A nanobody against a Holliday junction resolvase

An isoleucine stands out from a helix rich in charged residues on the target, a Holliday junction resolvase from Paenibacillaceae. The starting nanobody lies over this helix and reaches a neighbouring strand and nearby loops. All structures and binding effects described here are computed, and none has been measured.

Target sequence: MQKLNIVGIPPTLNEVKRMHYMIQAKEKKRWEQLVRIEVKVQKLQPIDKPVIVTYRFHFKDERRRDPDGYAYSAKAIQDGLVKSGILSDDSFRYVKELRIAEGERRKVAGITIEMEEVA

Starting nanobody: QVQLVESGGGSVQAGGSLRLSCAASGSTDRIFAYGWFRQAPGKEREGVAALLVSSGYPYYANSVKGRFTVSLDNAKNTVYLQMNSLKPEDTALYYCAAADYFEGDDYLNGDYEYWGQGTQVTVSA

The two are predicted to dock like this:
């Protein structure tokens, strides 16, 4: 199982919908750049087998949050994983399950991405 | 908007140590890399050390490897540069820099978006 650790959380769909389209494009590029660099320095390897991908969110507080509200945040990272070559694509052929999970309460918000090969 | 404030500069004899601090404030949630730069009189500004926020992965100029250590306390938004075995050639104005976007992957020579005012380090023979 491979893990990627990211500081920060990409915008939710509601947050993106409030952005001007040029700001949306800049934010997308920023998250792609962040993922591309971090997979390299954290020494992730391409996965050529089907996987279960878990996006584990570490929030700063105990405010009520719905898991489905964070699917768009997870998508921003997943697009980066595909673009960087860690995931071959994000279809059901390769990503058998996509999981949104709550992680540890932390002083600095972030995401742990867990990628488990399926047999 | 990100503001960076350096501290910890001063004068020290060769072989001594100093620890620089850089406190970041403002929209710091977006910062993904910090850098330390220095400029001596009559020379171009040069990258000294850099650090990726998510991994803590460090980069160092060859001239400081083994002597300098960059670190981050992300909860305090403060980046540090521990400088050991200082030499007179380390005398310079030291700047903290930060990026929330960065083209390329040369963090010691790239264009950082936010810069501090600098803190002076002077190393006597």
């Amino acid at each position: 199982m491979q893990k990627l650790n990211i500081v920060g959380i990409p915008p939710t769909l509601n947050e993106v919908k409030r952005m001007h389209y040029m700001i949306q494009a800049k934010e997308k590029k920023r998250w792609e750049q962040l993922v591309r660099i971090e997979v390299k320095v954290q020494k992730l390897q391409p996965i050529d087998k089907p996987v279960i991908v878990t996006y584990r969110f570490h929030f700063k507080d105990e405010r009520r949050r719905d898991p489905d509200g964070y699917a768009y945040s997870a998508k921003a990272i997943q697009d980066g994983l595909v673009k960087s070559g860690i995931l071959s694509d994000d279809s059901f052929r390769y990503v058998k399950e996509l999981r949104i999970a709550e992680g540890e309460r932390r002083k600095v918000a972030g995401i742990t991405i867990e990628m488990e090969e399926v047999a | 908007q990100v503001q960076l404030v350096e501290s910890g500069g001063g004068s020290v004899q060769a072989g001594g140590s100093l620890r620089l601090s850089c406190a970041a404030s403002g929209s710091t949630d977006r910062i993904f890399a910090y850098g330390w730069f220095r400029q001596a009189p009559g020379k171009e500004r040069e990258g000294v050390a850099a650090l990726l926020v998510s991994s803590g992965y460090p980069y160092y100029a060859n001239s400081v490897k083994g002597r300098f250590t960059v670190s981050l306390d992300n909860a305090k938004n403060t980046v540090y540069l521990q400088m050991n075995s200082l030499k007179p050639e380390d005398t310079a104005l030291y700047y903290c820099a930060a990026a929330d976007y960065f083209e390329g992957d040369d963090y010691l020579n790239g264009d950082y978006e936010y810069w501090g005012q600098g803190t002076q380090v002077t190393v006597s023979a």

Numbering runs sequentially along each chain, without an antibody scheme. The isoleucine is target I37, and both chains happen to have an R30. Every mutation is in the binder, and each step is made on and compared with the template, the best design so far.

1. According to the prediction, S55K+F102H makes the binder much worse at holding the target. In the template, S55 of CDR2 hydrogen-bonds to target E38 and rests against Q42, while F102 of CDR3 makes a backbone hydrogen bond to target Q33. The variant cannot be placed reliably. Lysine might seem a natural partner for E38, but it may be too long to replace serine's close contact. Histidine could equally be responsible, and both mutations are dropped.

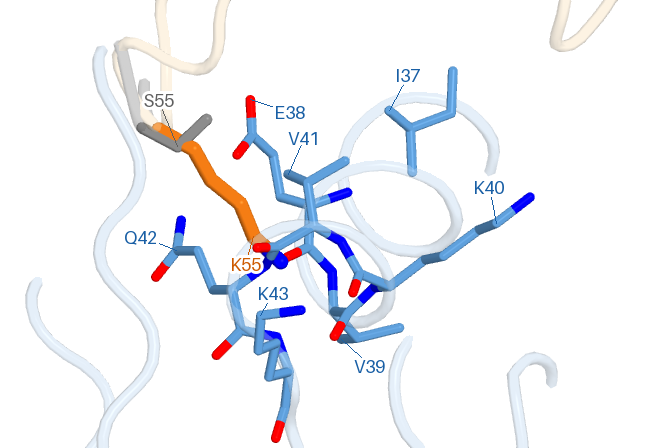
S55K overlaid on the template pose near target E38, V41 and Q42, with the old side chain gray, the new one orange and target residues blue. Here and below, any dashes link polar atoms that lie close in one sampled model; a bond that most other predictions lack is treated as absent in the text.

2. Once S55T+F102N is introduced, the predicted interaction weakens sharply. Again no dependable pose emerges, although threonine keeps a hydroxyl that could serve target E38. Its extra methyl may crowd the site, or the phenyl ring at 102, lost in both steps, may help shape CDR3. The paired mutations leave this unresolved, and the template stays.

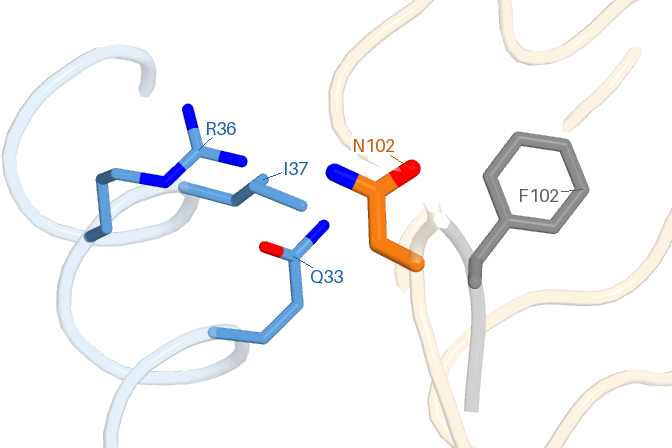
F102N overlaid on the template pose beside target Q33, R36 and I37.

3. The expected effect of F32Q+D105E is that binding gets stronger. In CDR1, Q32 keeps the phenylalanine's contact with target L34 and adds a hydrogen bond to the backbone of target R30. In CDR3, D105 formed a salt bridge with target K40; E105, a methylene longer, pairs with both R36 and K40 and lies against I37. Elsewhere, binder D100 gains a backbone hydrogen bond to target R30, Y101 meets Q33, and E103 pairs with K29, while S55 loses its backbone bond to E38. Glutamate's reach is an attractive explanation, but neither mutation is isolated. Both enter the template.

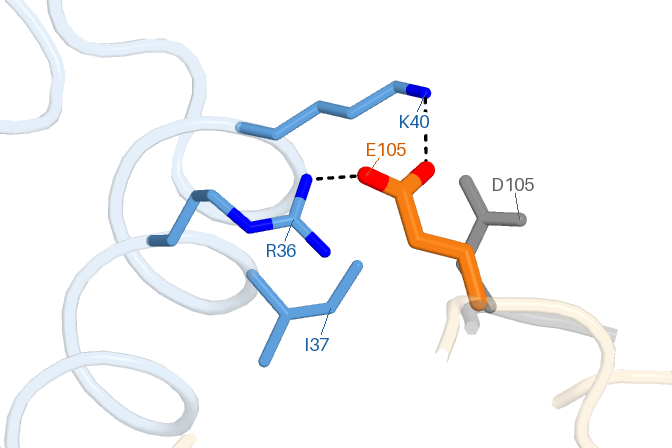
D105E with target R36, I37 and K40.

4. Y107F is predicted to improve the binder's hold on the target. This CDR3 ring sits against target I37 before and after, and the only contact change is the loss of binder Q32's hydrogen bond to the backbone of target R30. The contacts therefore do not explain the gain. Possibly a plain phenyl ring suits the isoleucine better than one carrying a polar group. F107 joins the template.

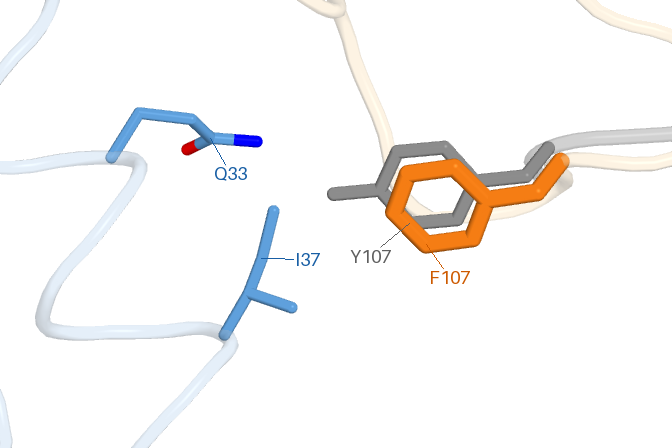
Y107F beside target Q33 and I37.

5. With S54G+G104D, the modelled interaction becomes far weaker. S54 of CDR2 normally nestles among target I6, V7 and E38 and hydrogen-bonds to the backbone of V7, where the strand runs beside the helix. G104 of CDR3 makes a backbone hydrogen bond to target Q33. The variant has no trustworthy placement. Glycine removes the serine hydroxyl, and aspartate adds bulk and charge where the loop approaches the helix, so either could be at fault. Neither is kept.

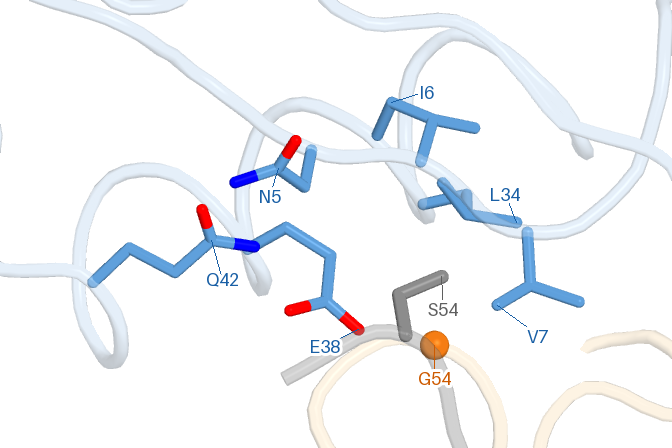
S54G near target I6, V7 and E38.

6. The predicted effect of S54R is that binding gets much weaker. Serine's contacts with target I6, V7 and E38 give way to an uncertain pose, and here a single mutation is enough. Arginine could in principle pair with E38, but the space between strand and helix probably fits only a small side chain. S54 stays.

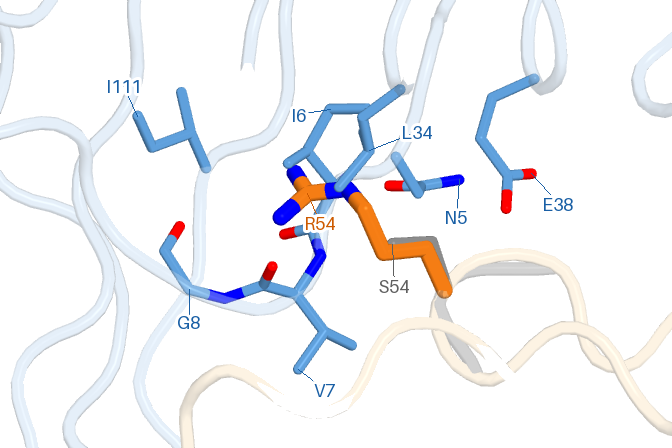
S54R overlaid on the template pose among target I6, V7, L34 and E38.

7. According to the prediction, Y101M loosens the binder's hold. The CDR3 tyrosine lies against target R30 and Q33, whereas methionine keeps only the R30 contact. A broad, flat ring seems better able to cover these long side chains than a narrow, flexible thioether. The template keeps Y101.

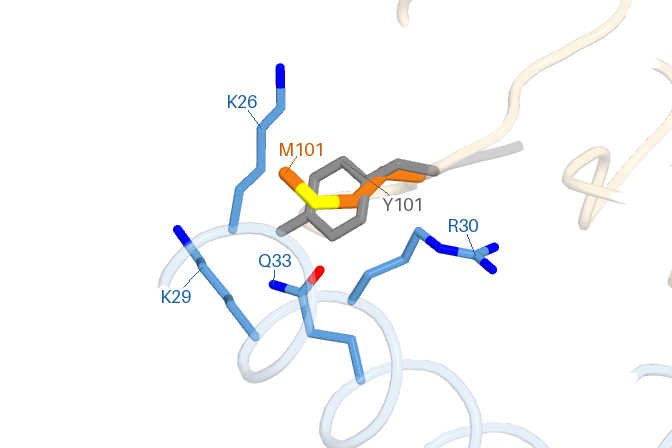
Y101M beside target K29, R30 and Q33.

8. Once R30L is introduced, the computed interaction weakens greatly. Binder R30, in CDR1, forms a salt bridge with target E27 and also lies against target R30, making a backbone hydrogen bond to it. Leucine keeps that packing and bond and removes the closeness of like charges. However, it gives up the salt bridge, and binder D100 loses its backbone bond to target R30. Pairing with E27 apparently outweighs any repulsion between the arginines, and the mutation is dropped.

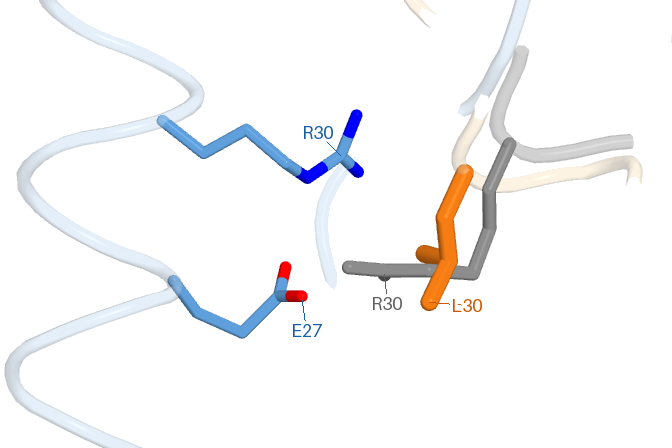
Binder R30L with target E27 and R30.

9. D29T is expected to make binding weaker. D29 of CDR1 forms a salt bridge with K60 on a target loop, while the neutral threonine finds no lasting partner. Binder D100 again loses its backbone bond to target R30, which suggests that changes in CDR1 can unsettle CDR3. The negative charge appears useful here, and D29 remains.

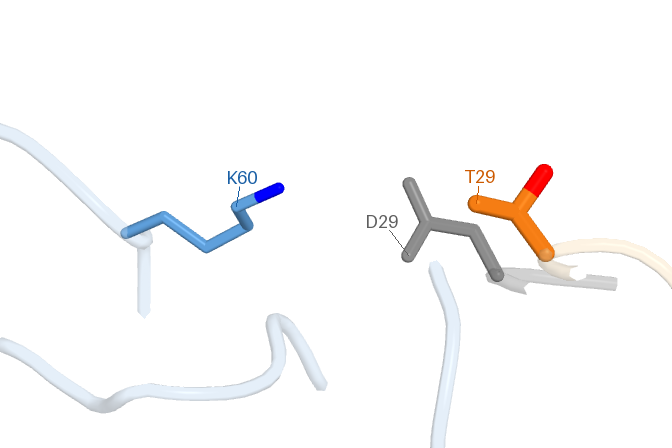
D29T with target K60.

10. In the prediction, Y59L leaves the binder far worse at holding the target. Y59 of CDR2 only grazes target V41, leucine makes no persistent contact, and binder Q32 even regains its bond to the backbone of target R30. These small changes do not account for so large a loss. The tyrosine may support the neighbouring binder loops, and it stays in the template.

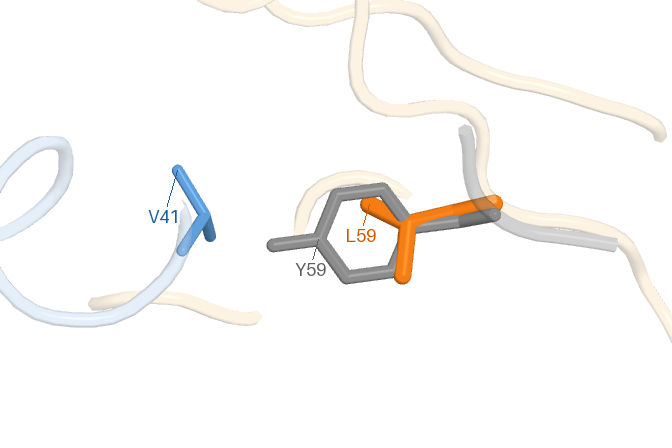
Y59L near target V41.

11. With S54K+G104E, the predicted interaction falls off steeply. The template's hydrogen bonds from S54 to the target V7 backbone and from the G104 backbone to target Q33 cannot be followed into the variant, whose position is uncertain. Lysine plausibly meets the same shortage of room as arginine in step 6. Glutamate may add to the problem, but position 104 has not been changed alone. Both mutations are discarded.

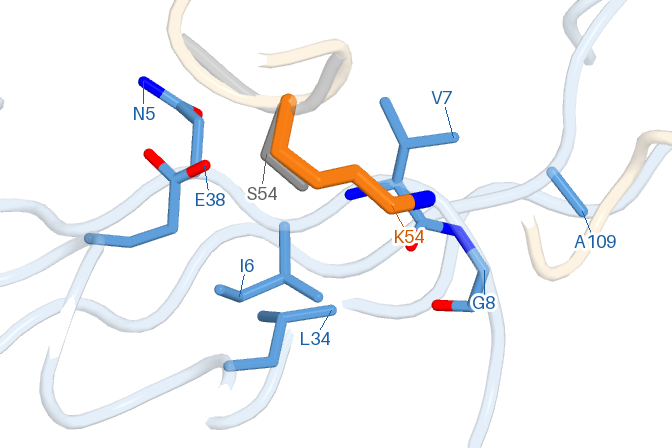
S54K overlaid on the template pose among target I6, V7, L34 and E38.

12. The computed effect of R30Y is that binding gets much weaker. Tyrosine cannot reproduce the binder arginine's salt bridge with target E27, and no convincing pose remains to show whether it still meets target R30. Together with leucine in step 8, this suggests that the position needs a positive charge as well as bulk. Arginine is retained.

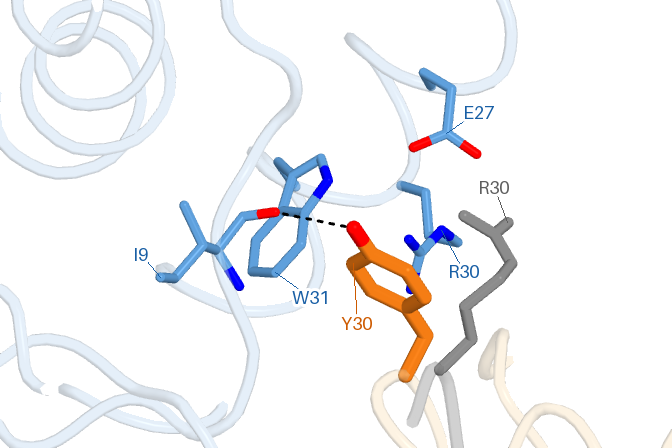
Binder R30Y near target E27, R30 and W31.

13. According to the prediction, F107W greatly worsens the binder's hold. Tryptophan touches target I37 just as phenylalanine does, so the contacts offer no explanation. Both tyrosine and tryptophan are larger than phenylalanine and carry a polar group, and a snug, nonpolar space would fit the results for all three. F107 stays.

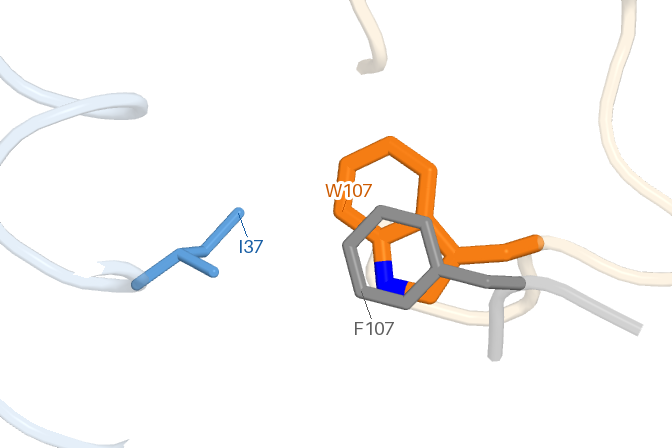
F107W beside target I37.

14. Once L52F is introduced, the modelled interaction is far weaker. L52 of CDR2 fits against target I37 and V41, a hydrophobic patch on successive turns of the helix. With phenylalanine the binder has no reliable pose. The ring is hydrophobic too, so its size and rigid shape are the probable difficulty. The template keeps leucine.

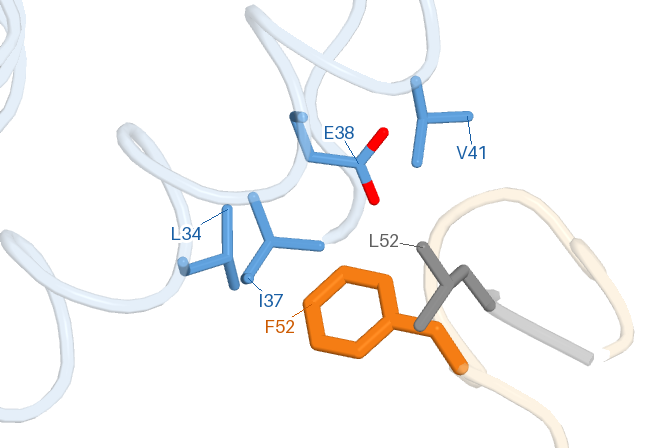
L52F near target L34, I37, E38 and V41.

15. L52F+E105D is expected to weaken binding greatly. These mutations replace the leucine against target I37 and V41 and shorten the glutamate that touches I37 and bridges R36 and K40. The variant cannot be positioned with confidence. Since L52F does this by itself, the step says little about aspartate versus glutamate, and neither mutation is kept.

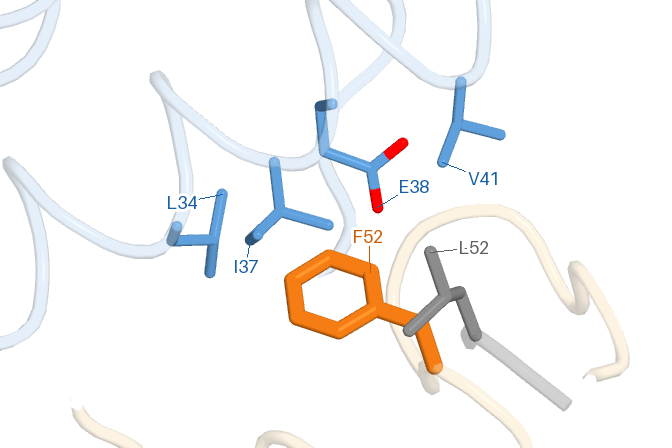
L52F near target L34, I37, E38 and V41, in the variant also carrying E105D.

The best design overall is the template from step 4, carrying F32Q+D105E+Y107F. It is predicted to bind far better than the starting nanobody, with moderate confidence in the modelled interface.

Final nanobody: QVQLVESGGGSVQAGGSLRLSCAASGSTDRIQAYGWFRQAPGKEREGVAALLVSSGYPYYANSVKGRFTVSLDNAKNTVYLQMNSLKPEDTALYYCAAADYFEGEDFLNGDYEYWGQGTQVTVSA

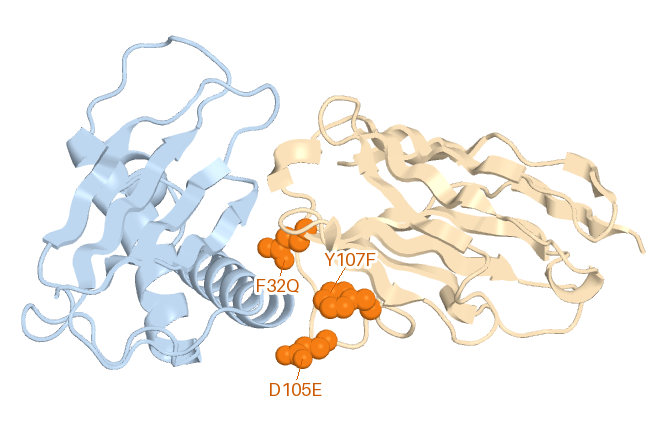
The final complex, with the target pale blue, the binder pale orange and side chains that differ from the start as orange spheres.

For this target, the predictions favor closely fitted hydrophobic side chains around target I37 and V41, namely leucine at binder 52 and phenylalanine at 107. They also favor complementary charges around that patch: binder R30 for target E27, D29 for K60, and E105 for R36 and K40, although E105 shares its credit with Q32. Binder 54 appears to need a small side chain such as serine to bond to the target V7 backbone. Tyrosine is preferred at 101, against target R30 and Q33, and at 59, despite little direct contact. Binder S55, facing target E38, and F102 and G104, facing Q33, are sensible to keep, though they were only changed in pairs. The predictions argue against larger side chains at 52, 54 and 107, against neutralizing 29 or 30, and against giving up the rings at 59 and 101.